Substitutions in an antibody Fv modelled against LALA0S15e01816g1_1

The target was LALA0S15e01816g1_1, from Saccharomycetaceae, with the sequence: MSLFRTLQSRPRIITLFTHDVASKPSTLIMQQLRAGSSDKYEIEVHTKFPTLDQLKYMNGINSAALQAQVPNLSTLLLKDTTYETFNKDLKKCVSLKSWNSSSSLWVDWEKQKLGNDASSIKSALESV

The starting Fv, with heavy (HC) and light (LC) chains each numbered sequentially, was: VH: QVQLVQSGAEVKKPGASVKVSCKASGYTFTKSNIHWVRQAPGQGLEWMGYIEILINDTKYNEKFKGKATMTSDTSASTAYMELSSLRSDDTAVYYCARSLLDNPRLWDYWGQGTTVTVSS VL: DIVMTQSPSTLSASVGDRVTITCKASQSVYSFLAWYQQKPGKAPKLLISDASTLQSGVPSRFSGSGSGTEFTLTISSLQPDDFATYFCQQSRGGRSTFGQGTKLEIK

Predicted structure:
Amino acid sequence: MSLFRTLQSRPRIITLFTHDVASKPSTLIMQQLRAGSSDKYEIEVHTKFPTLDQLKYMNGINSAALQAQVPNLSTLLLKDTTYETFNKDLKKCVSLKSWNSSSSLWVDWEKQKLGNDASSIKSALESV
Amino acid sequence: QVQLVQSGAEVKKPGASVKVSCKASGYTFTKSNIHWVRQAPGQGLEWMGYIEILINDTKYNEKFKGKATMTSDTSASTAYMELSSLRSDDTAVYYCARSLLDNPRLWDYWGQGTTVTVSS
Amino acid sequence: DIVMTQSPSTLSASVGDRVTITCKASQSVYSFLAWYQQKPGKAPKLLISDASTLQSGVPSRFSGSGSGTEFTLTISSLQPDDFATYFCQQSRGGRSTFGQGTKLEIK
């Protein structure tokens, strides 16, 4: 669920959360997103740590994949919305061990799907 | 200083091909898309497609599939667009423009344009 | 293909005038719309992205508004440097189309 809703005309967005757009995990996911029909969704690249509301939403989708990407997930879910990690630069989060540099996270907000590798996004885009 | 410098004007006969270059400097070339746009004399702008440099992936406007081929040489920080089987209505100015991977809709820098003239 | 239709095709105005240029999309492009200025012999210059975001170095007399299928570019007080051709551009789905252009001429 997005943070704010308006009536009408929302794009279907698949967001790639990444500390480095050129990293191997990111490029492999992006390759799958580009190979899928862009007529069906918009691709967003996001380089800041999710907000608390986004994190809670994602945890409801696939907590296992999210936990693998966000090692201190359970602690963060108990924090105030103003806690410093939310919206922080993901490169900084890697150095603080709040973000796994070996993977990147994709989220299909409308279809409520989430994963952290190329095989998971490929499977998600192939399913009807 | 971000800059896109295109190859010089070309005069070609119908049936020939042309390859326009777009050399990038002042930024990390591989972290970008290069879009190609044509503008026929006295006409508006027409998007031809783009190449995502990092993964060497292209997306073409359907009108230009089979007509245009977009490639890149990362060691030279240069993108190319080749037009085949030229006709007189391919006479136009061809522009390259970049966008970054984290904001692909933002085309903030453009090349100066390359005039291609096709005449008998 | 999403067709972008600009109006008017030509606009005559005087320095100091407030001018508006409209752009209509054949289907929703959300807020994925940009405005460009082009002078003869030059490449287009990006003025506004995402319907309303003014680009760095662009004078504040330029503004953009709209979403979905209807968009406007406004110049609040026309200056001599503003006489040019203006294009809108949609970028839904990673595919772009431009409006046919609006030539802004001195009256």
């Amino acid at each position: 669920m997005s943070l704010f809703r308006t009536l009408q005309s929302r794009p279907r967005i698949i967001t790639l959360f990444t500390h480095d757009v050129a990293s191997k995990p990111s490029t492999l996911i992006m390759q799958q997103l580009r190979a899928g029909s862009s007529d069906k969704y918009e691709i967003e690249v996001h380089t800041k740590f999710p907000t608390l509301d986004q994190l809670k939403y994602m945890n409801g989708i696939n907590s296992a994949a999210l936990q693998a990407q966000v090692p201190n997930l359970s602690t963060l879910l108990l924090k105030d919305t103003t806690y410093e990690t939310f919206n922080k630069d993901l490169k900084k989060c890697v150095s603080l061990k709040s973000w796994n540099s070996s993977s990147s996270l994709w989220v299909d907000w409308e279809k409520q799907k989430l994963g952290n590798d190329a095989s998971s996004i490929k499977s998600a885009l192939e399913s009807v | 200083q971000v800059q896109l410098v295109q190859s010089g004007a070309e005069v070609k006969k119908p049936g020939a091909s042309v390859k326009v270059s777009c050399k990038a400097s002042g930024y990390t070339f591989t972290k970008s898309n290069i879009h190609w746009v044509r503008q026929a004399p006295g006409q508006g702008l027409e998007w031809m497609g783009y190449i995502e440099i990092l993964i060497n992936d292209t997306k073409y406007n359907e009108k230009f599939k089979g007509k245009a081929t977009m490639t890149s040489d990362t060691s030279a920080s240069t993108a190319y667009m080749e037009l085949s089987s030229l006709r007189s209505d391919d006479t136009a100015v061809y522009y390259c423009a970049r966008s970054l991977l984290d904001n692909p809709r933002l085309w903030d820098y453009w090349g100066q344009g390359t005039t291609v003239t096709v005449s008998s | 293909d999403i067709v972008m239709t600009q109006s008017p095709s030509t606009l005559s105005a005087s320095v100091g005038d407030r001018v508006t240029i409209t752009c209509k999309a054949s289907q929703s492009v959300y807020s994925f719309l940009a405005w460009y200025q082009q002078k003869p012999g030059k490449a287009p210059k990006l003025l506004i992205s995402d319907a309303s975001t003014l680009q760095s170095g662009v004078p504040s007399r330029f503004s953009g508004s709209g979403s979905g299928t209807e968009f406007t570019l406004t110049i609040s007080s026309l200056q001599p440097d503003d006489f040019a051709t203006y294009f809108c551009q949609q970028s839904r789905g990673g595919r772009s189309t431009f409006g046919q252009g609006t030539k802004l001429e001195i009256k």

All structures and changes in binding described here came from computation, and none was measured.

In step 1, LC R92Y was strongly disfavored by the calculation relative to the starting design. LC Arg92 had only grazed target Glu42, yet the tyrosine variant could not be placed reliably. A positive charge near this acidic residue may have mattered more than the slight contact suggested.

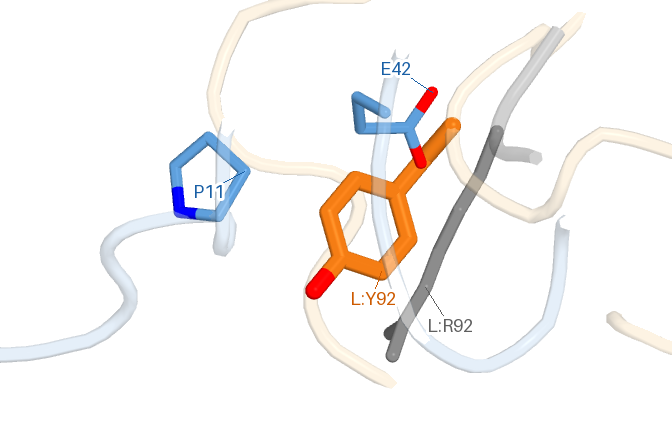
LC R92Y laid onto the earlier pose near target Pro11 and Glu42, with the old side chain gray, the new one orange and target residues blue. Each close-up shows one of several predicted models, with close polar atoms joined by dashes; some don't hold up in repeat predictions, and the text doesn't count them.

In step 2, HC N33F gave a predicted gain and was carried forward. HC Asn33 had scarcely reached target Arg34, whereas phenylalanine packed against it, and HC Ile55 also gained contact with this arginine. The ring probably offered a broad surface for arginine's long chain and flat guanidinium group.

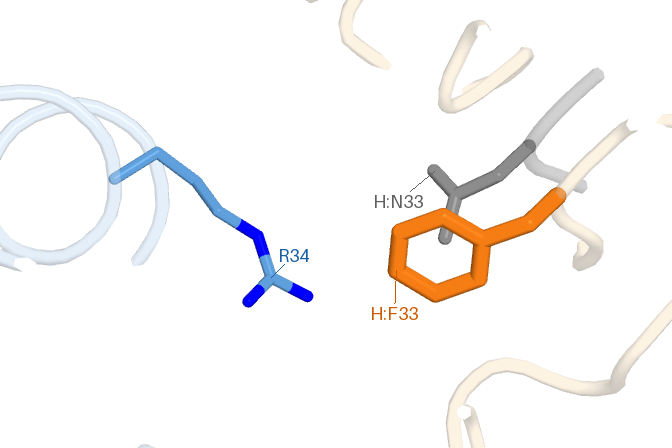
HC N33F beside target Arg34.

Step 3 combined HC L101I and D102E, which outperformed the best design so far in silico, and both were kept. HC Ile101 retained leucine's contact with target Val21 and added Val45. HC Asp102 had brushed target Val45, and glutamate made only marginal contact with Val21, Val45 and Thr47. A better hydrophobic fit at HC 101 was a plausible cause, although neither substitution was tested alone.

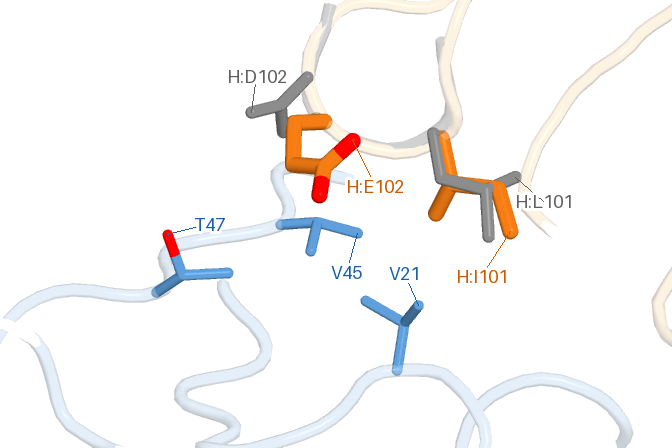
HC L101I and D102E with target Val21, Val45 and Thr47.

In step 4, HC I55V produced a large predicted loss. HC Ile55 had rested against the helical target residues Thr27, Met30, Gln31 and Arg34, and with valine no dependable binding mode emerged. As valine is just one carbon smaller, the fit against this helix appeared exacting.

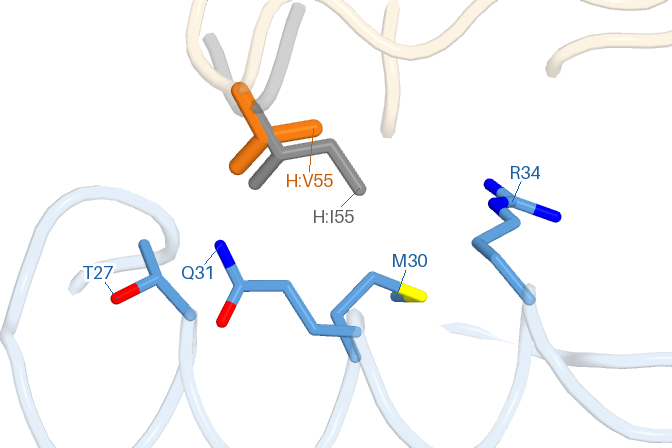
HC I55V laid onto the earlier pose, with target Thr27, Met30, Gln31 and Arg34.

Step 5 paired HC K31G with LC G93N, a combination that was expected to hurt and was dropped. HC Lys31, although near the like-charged target Lys91, had formed a salt bridge with target Asp20 and touched Val21; glycine made no stable contact. LC Asn93 kept the backbone hydrogen bond to target Glu42 and added packing against Ser38 and Asp39. Elsewhere, HC Arg105 gained a salt bridge to target Glu42, while HC Leu54 lost target Val21. The losses around Val21 may have outweighed the additions.

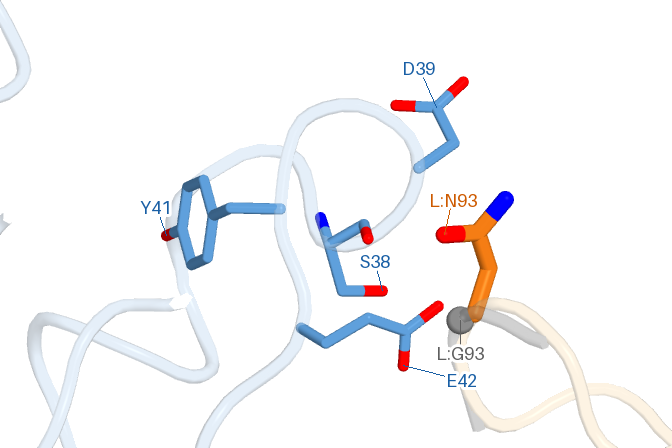
LC G93N with target Ser38, Asp39, Tyr41 and Glu42.

In step 6, HC D57T with LC Y30K underperformed markedly in silico. HC Asp57 had lain against target Arg34, and LC Tyr30 against the target loop at Ser9, Arg10 and Pro11. The variant's placement was uncertain. Lysine may have been repelled by target Arg10, but the two effects could not be separated.

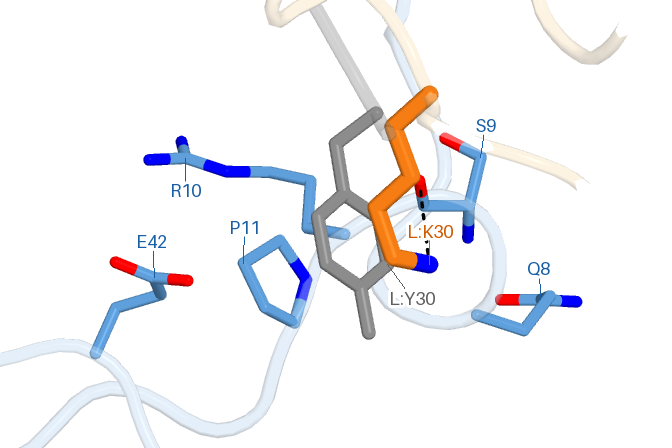
LC Y30K with target Gln8, Ser9, Arg10, Pro11 and Glu42.

Step 7 introduced HC I55Q and LC F32K, and the variant was expected to be a much weaker binder. HC Ile55 had covered the target helix, and LC Phe32 had packed against target Pro11 and Glu42. No reliable complex was obtained, perhaps because polar side chains substituted poorly at one or both hydrophobic positions.

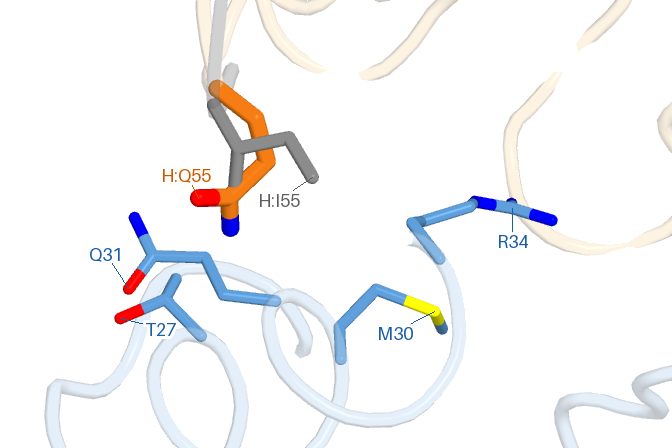
HC I55Q laid onto the earlier pose, with target Thr27, Met30, Gln31 and Arg34.

In step 8, LC Y30N was strongly disfavored by the calculation. Tyrosine had spanned target Ser9, Arg10 and Pro11, whereas asparagine reached only Pro11, and HC Leu54 also lost target Val21. The small amide apparently could not replace a ring lying along this loop.

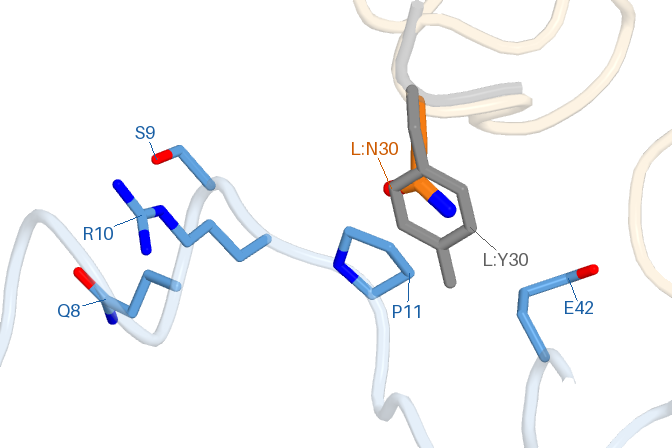
LC Y30N with target Gln8, Ser9, Arg10, Pro11 and Glu42.

Step 9 combined HC F33A and I55V and gave a large predicted loss. Both original side chains had packed against target Arg34, and the variant with shorter ones could not be positioned with confidence. Because I55V alone had behaved similarly, the cost of alanine remained unknown.

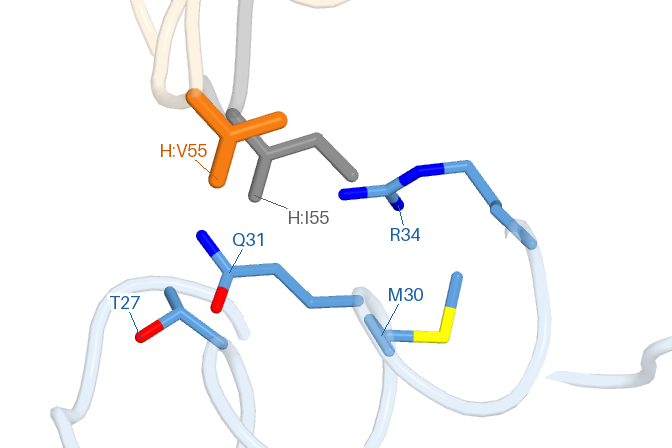
HC I55V with target Thr27, Met30, Gln31 and Arg34.

In step 10, LC R92Q was expected to hurt substantially. LC Arg92 had been at the edge of contact with target Asp39 and Glu42, and glutamine left the binding mode unresolved. Both glutamine and tyrosine removed the positive charge, consistent with a longer-range attraction to these acids, although a role in shaping the antibody loop was also possible.

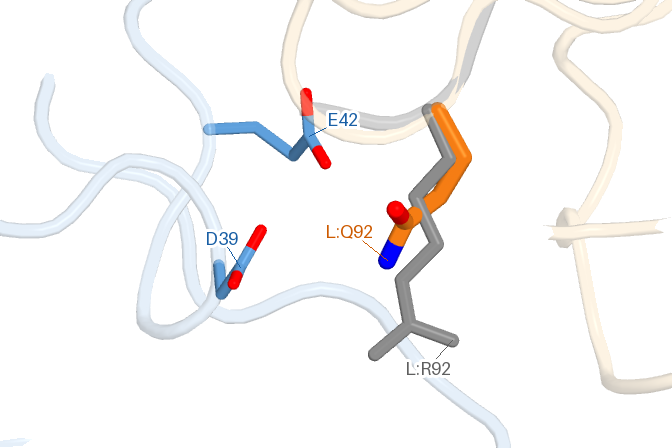
LC R92Q laid onto the earlier pose near target Asp39 and Glu42.

In step 11, HC L54D with I55H greatly underperformed the best design so far in silico. HC Leu54 had contacted target Val21, Ala22 and Thr27, next to HC Ile55 on the helix. The variant had no trustworthy placement. Burying a carboxylate on this largely nonpolar surface would probably be costly, and histidine may have fitted poorly in isoleucine's place.

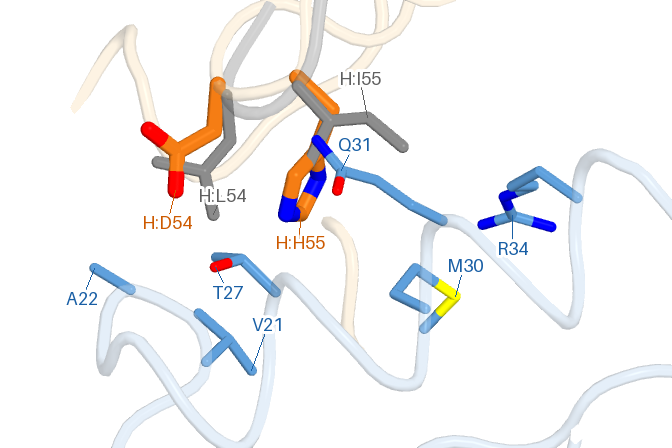
HC L54D and I55H laid onto the earlier pose, with target Val21, Ala22, Thr27, Met30, Gln31 and Arg34.

In step 12, HC D57F was favored by the calculation and joined N33F, L101I and D102E in the best design so far. Both aspartate and phenylalanine packed against target Arg34, so the contacts alone did not explain the gain. With HC Glu52 already pairing with the arginine's charge, an aromatic face may have been more useful than another carboxylate.

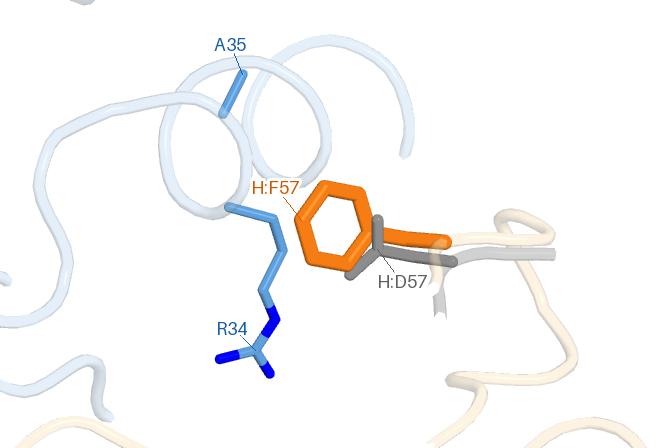
HC D57F with target Arg34 and Ala35.

In step 13, LC Y30G gave a predicted loss. Tyrosine had contacted target Arg10 and Pro11 in this background, while glycine held no persistent contact, again suggesting that the ring mattered. The contacts did not explain why the loss was milder than with asparagine, which had been tested in an earlier design.

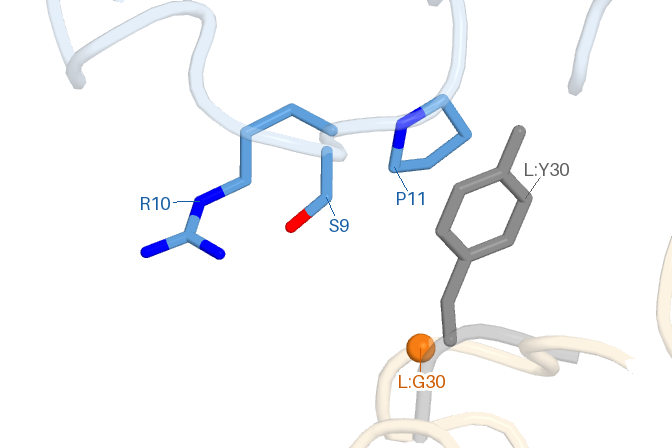
LC Y30G with target Ser9, Arg10 and Pro11.

Step 14 combined HC F57D and I101V, and the variant was expected to be a far weaker binder. The restored aspartate still met target Arg34. HC Val101 kept target Val21 but no longer reached Val45, and HC Leu54 lost target Val21. Reversing step 12 probably accounted for part of the loss, and the shorter side chain at HC 101 may have added to it.

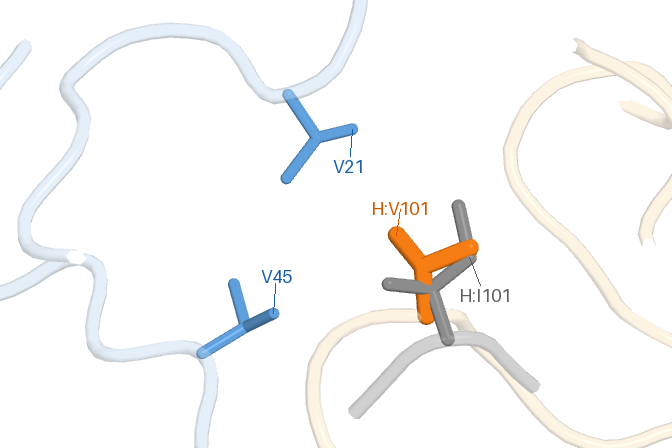
HC I101V with target Val21 and Val45.

In step 15, HC L54F with F57L was heavily disfavored by the calculation. HC Phe54 retained target Ala22 and Thr27 but lost Val21, while HC Leu57 stayed against target Arg34. HC Ile55 also parted from target Arg34, and HC Ile101 from target Val45. Hydrophobicity alone thus seemed insufficient, as the altered shapes may have loosened neighboring packing.

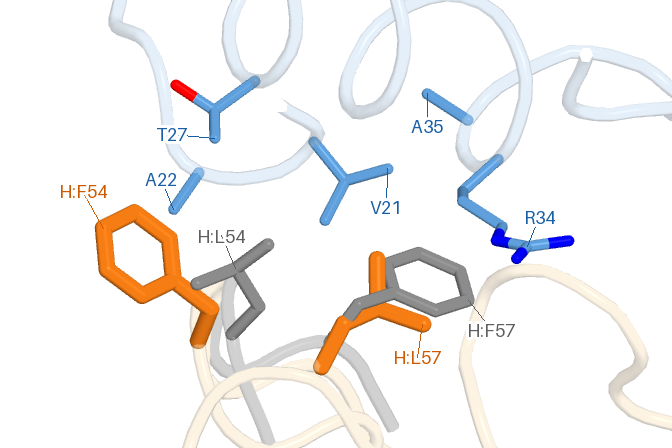
HC L54F and F57L with target Val21, Ala22, Thr27, Arg34 and Ala35.

In step 16, HC E52Q with I101L produced a large predicted loss. HC Glu52 had formed a salt bridge with target Arg34, and HC Ile101 had spanned target Val21 and Val45. The variant adopted a different pose, with HC Gln52 against target Ile13 and HC Leu101 against target Tyr57. Since leucine had been compatible with the original pose, loss of the salt bridge was the likelier cause, though it was not isolated.

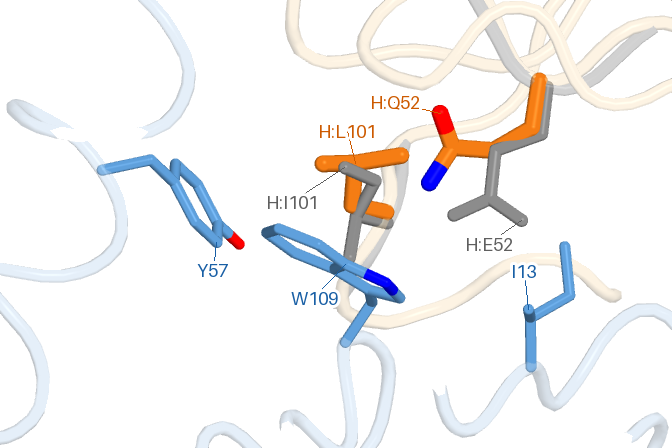
HC E52Q and I101L, with the old binder laid onto the new pose, near target Ile13, Tyr57 and Trp109.

The best design overall was that of step 12, carrying HC N33F, D57F, L101I and D102E and an unchanged LC. It had a confidently modelled interface and was expected to be a much stronger binder than the starting design.

Its sequence was: VH: QVQLVQSGAEVKKPGASVKVSCKASGYTFTKSFIHWVRQAPGQGLEWMGYIEILINFTKYNEKFKGKATMTSDTSASTAYMELSSLRSDDTAVYYCARSLIENPRLWDYWGQGTTVTVSS VL: DIVMTQSPSTLSASVGDRVTITCKASQSVYSFLAWYQQKPGKAPKLLISDASTLQSGVPSRFSGSGSGTEFTLTISSLQPDDFATYFCQQSRGGRSTFGQGTKLEIK

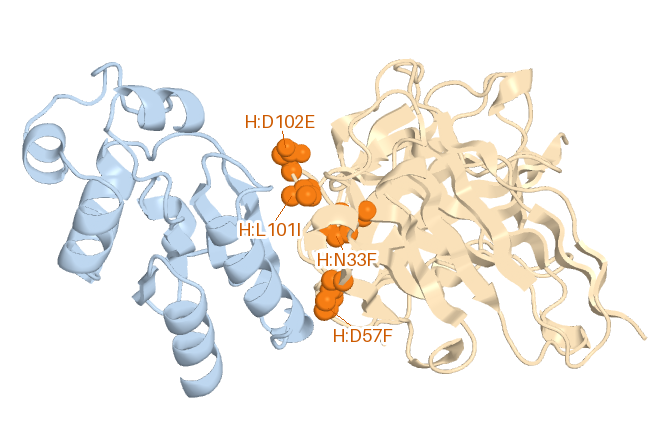
The whole final complex, with the target pale blue, the binder pale orange and side chains that differ from the start as orange spheres.

Overall, the predictions favored surrounding target Arg34 with aromatic rings at HC 33 and 57, a salt-bridging glutamate at HC 52 and an isoleucine at HC 55 lying along the helix. Around target Val21 and Val45, they favored leucine at HC 54 and isoleucine at HC 101, the latter introduced together with HC Glu102. The best design also kept HC Lys31 against target Val21 and a hydrogen bond from HC Lys59 to target Ser38. On the LC, the favored arrangement placed Tyr30 and Phe32 around target Pro11, the Gly93 backbone on target Glu42, and a positive Arg92 nearby.

The predictions argued against shortening HC Ile55, removing the ring of LC Tyr30 or neutralizing LC Arg92. With less certainty, because the substitutions came in pairs, they also disfavored charged residues at HC 54 or LC 32, added bulk at HC 54, glycine at HC 31 and loss of the charge at HC 52.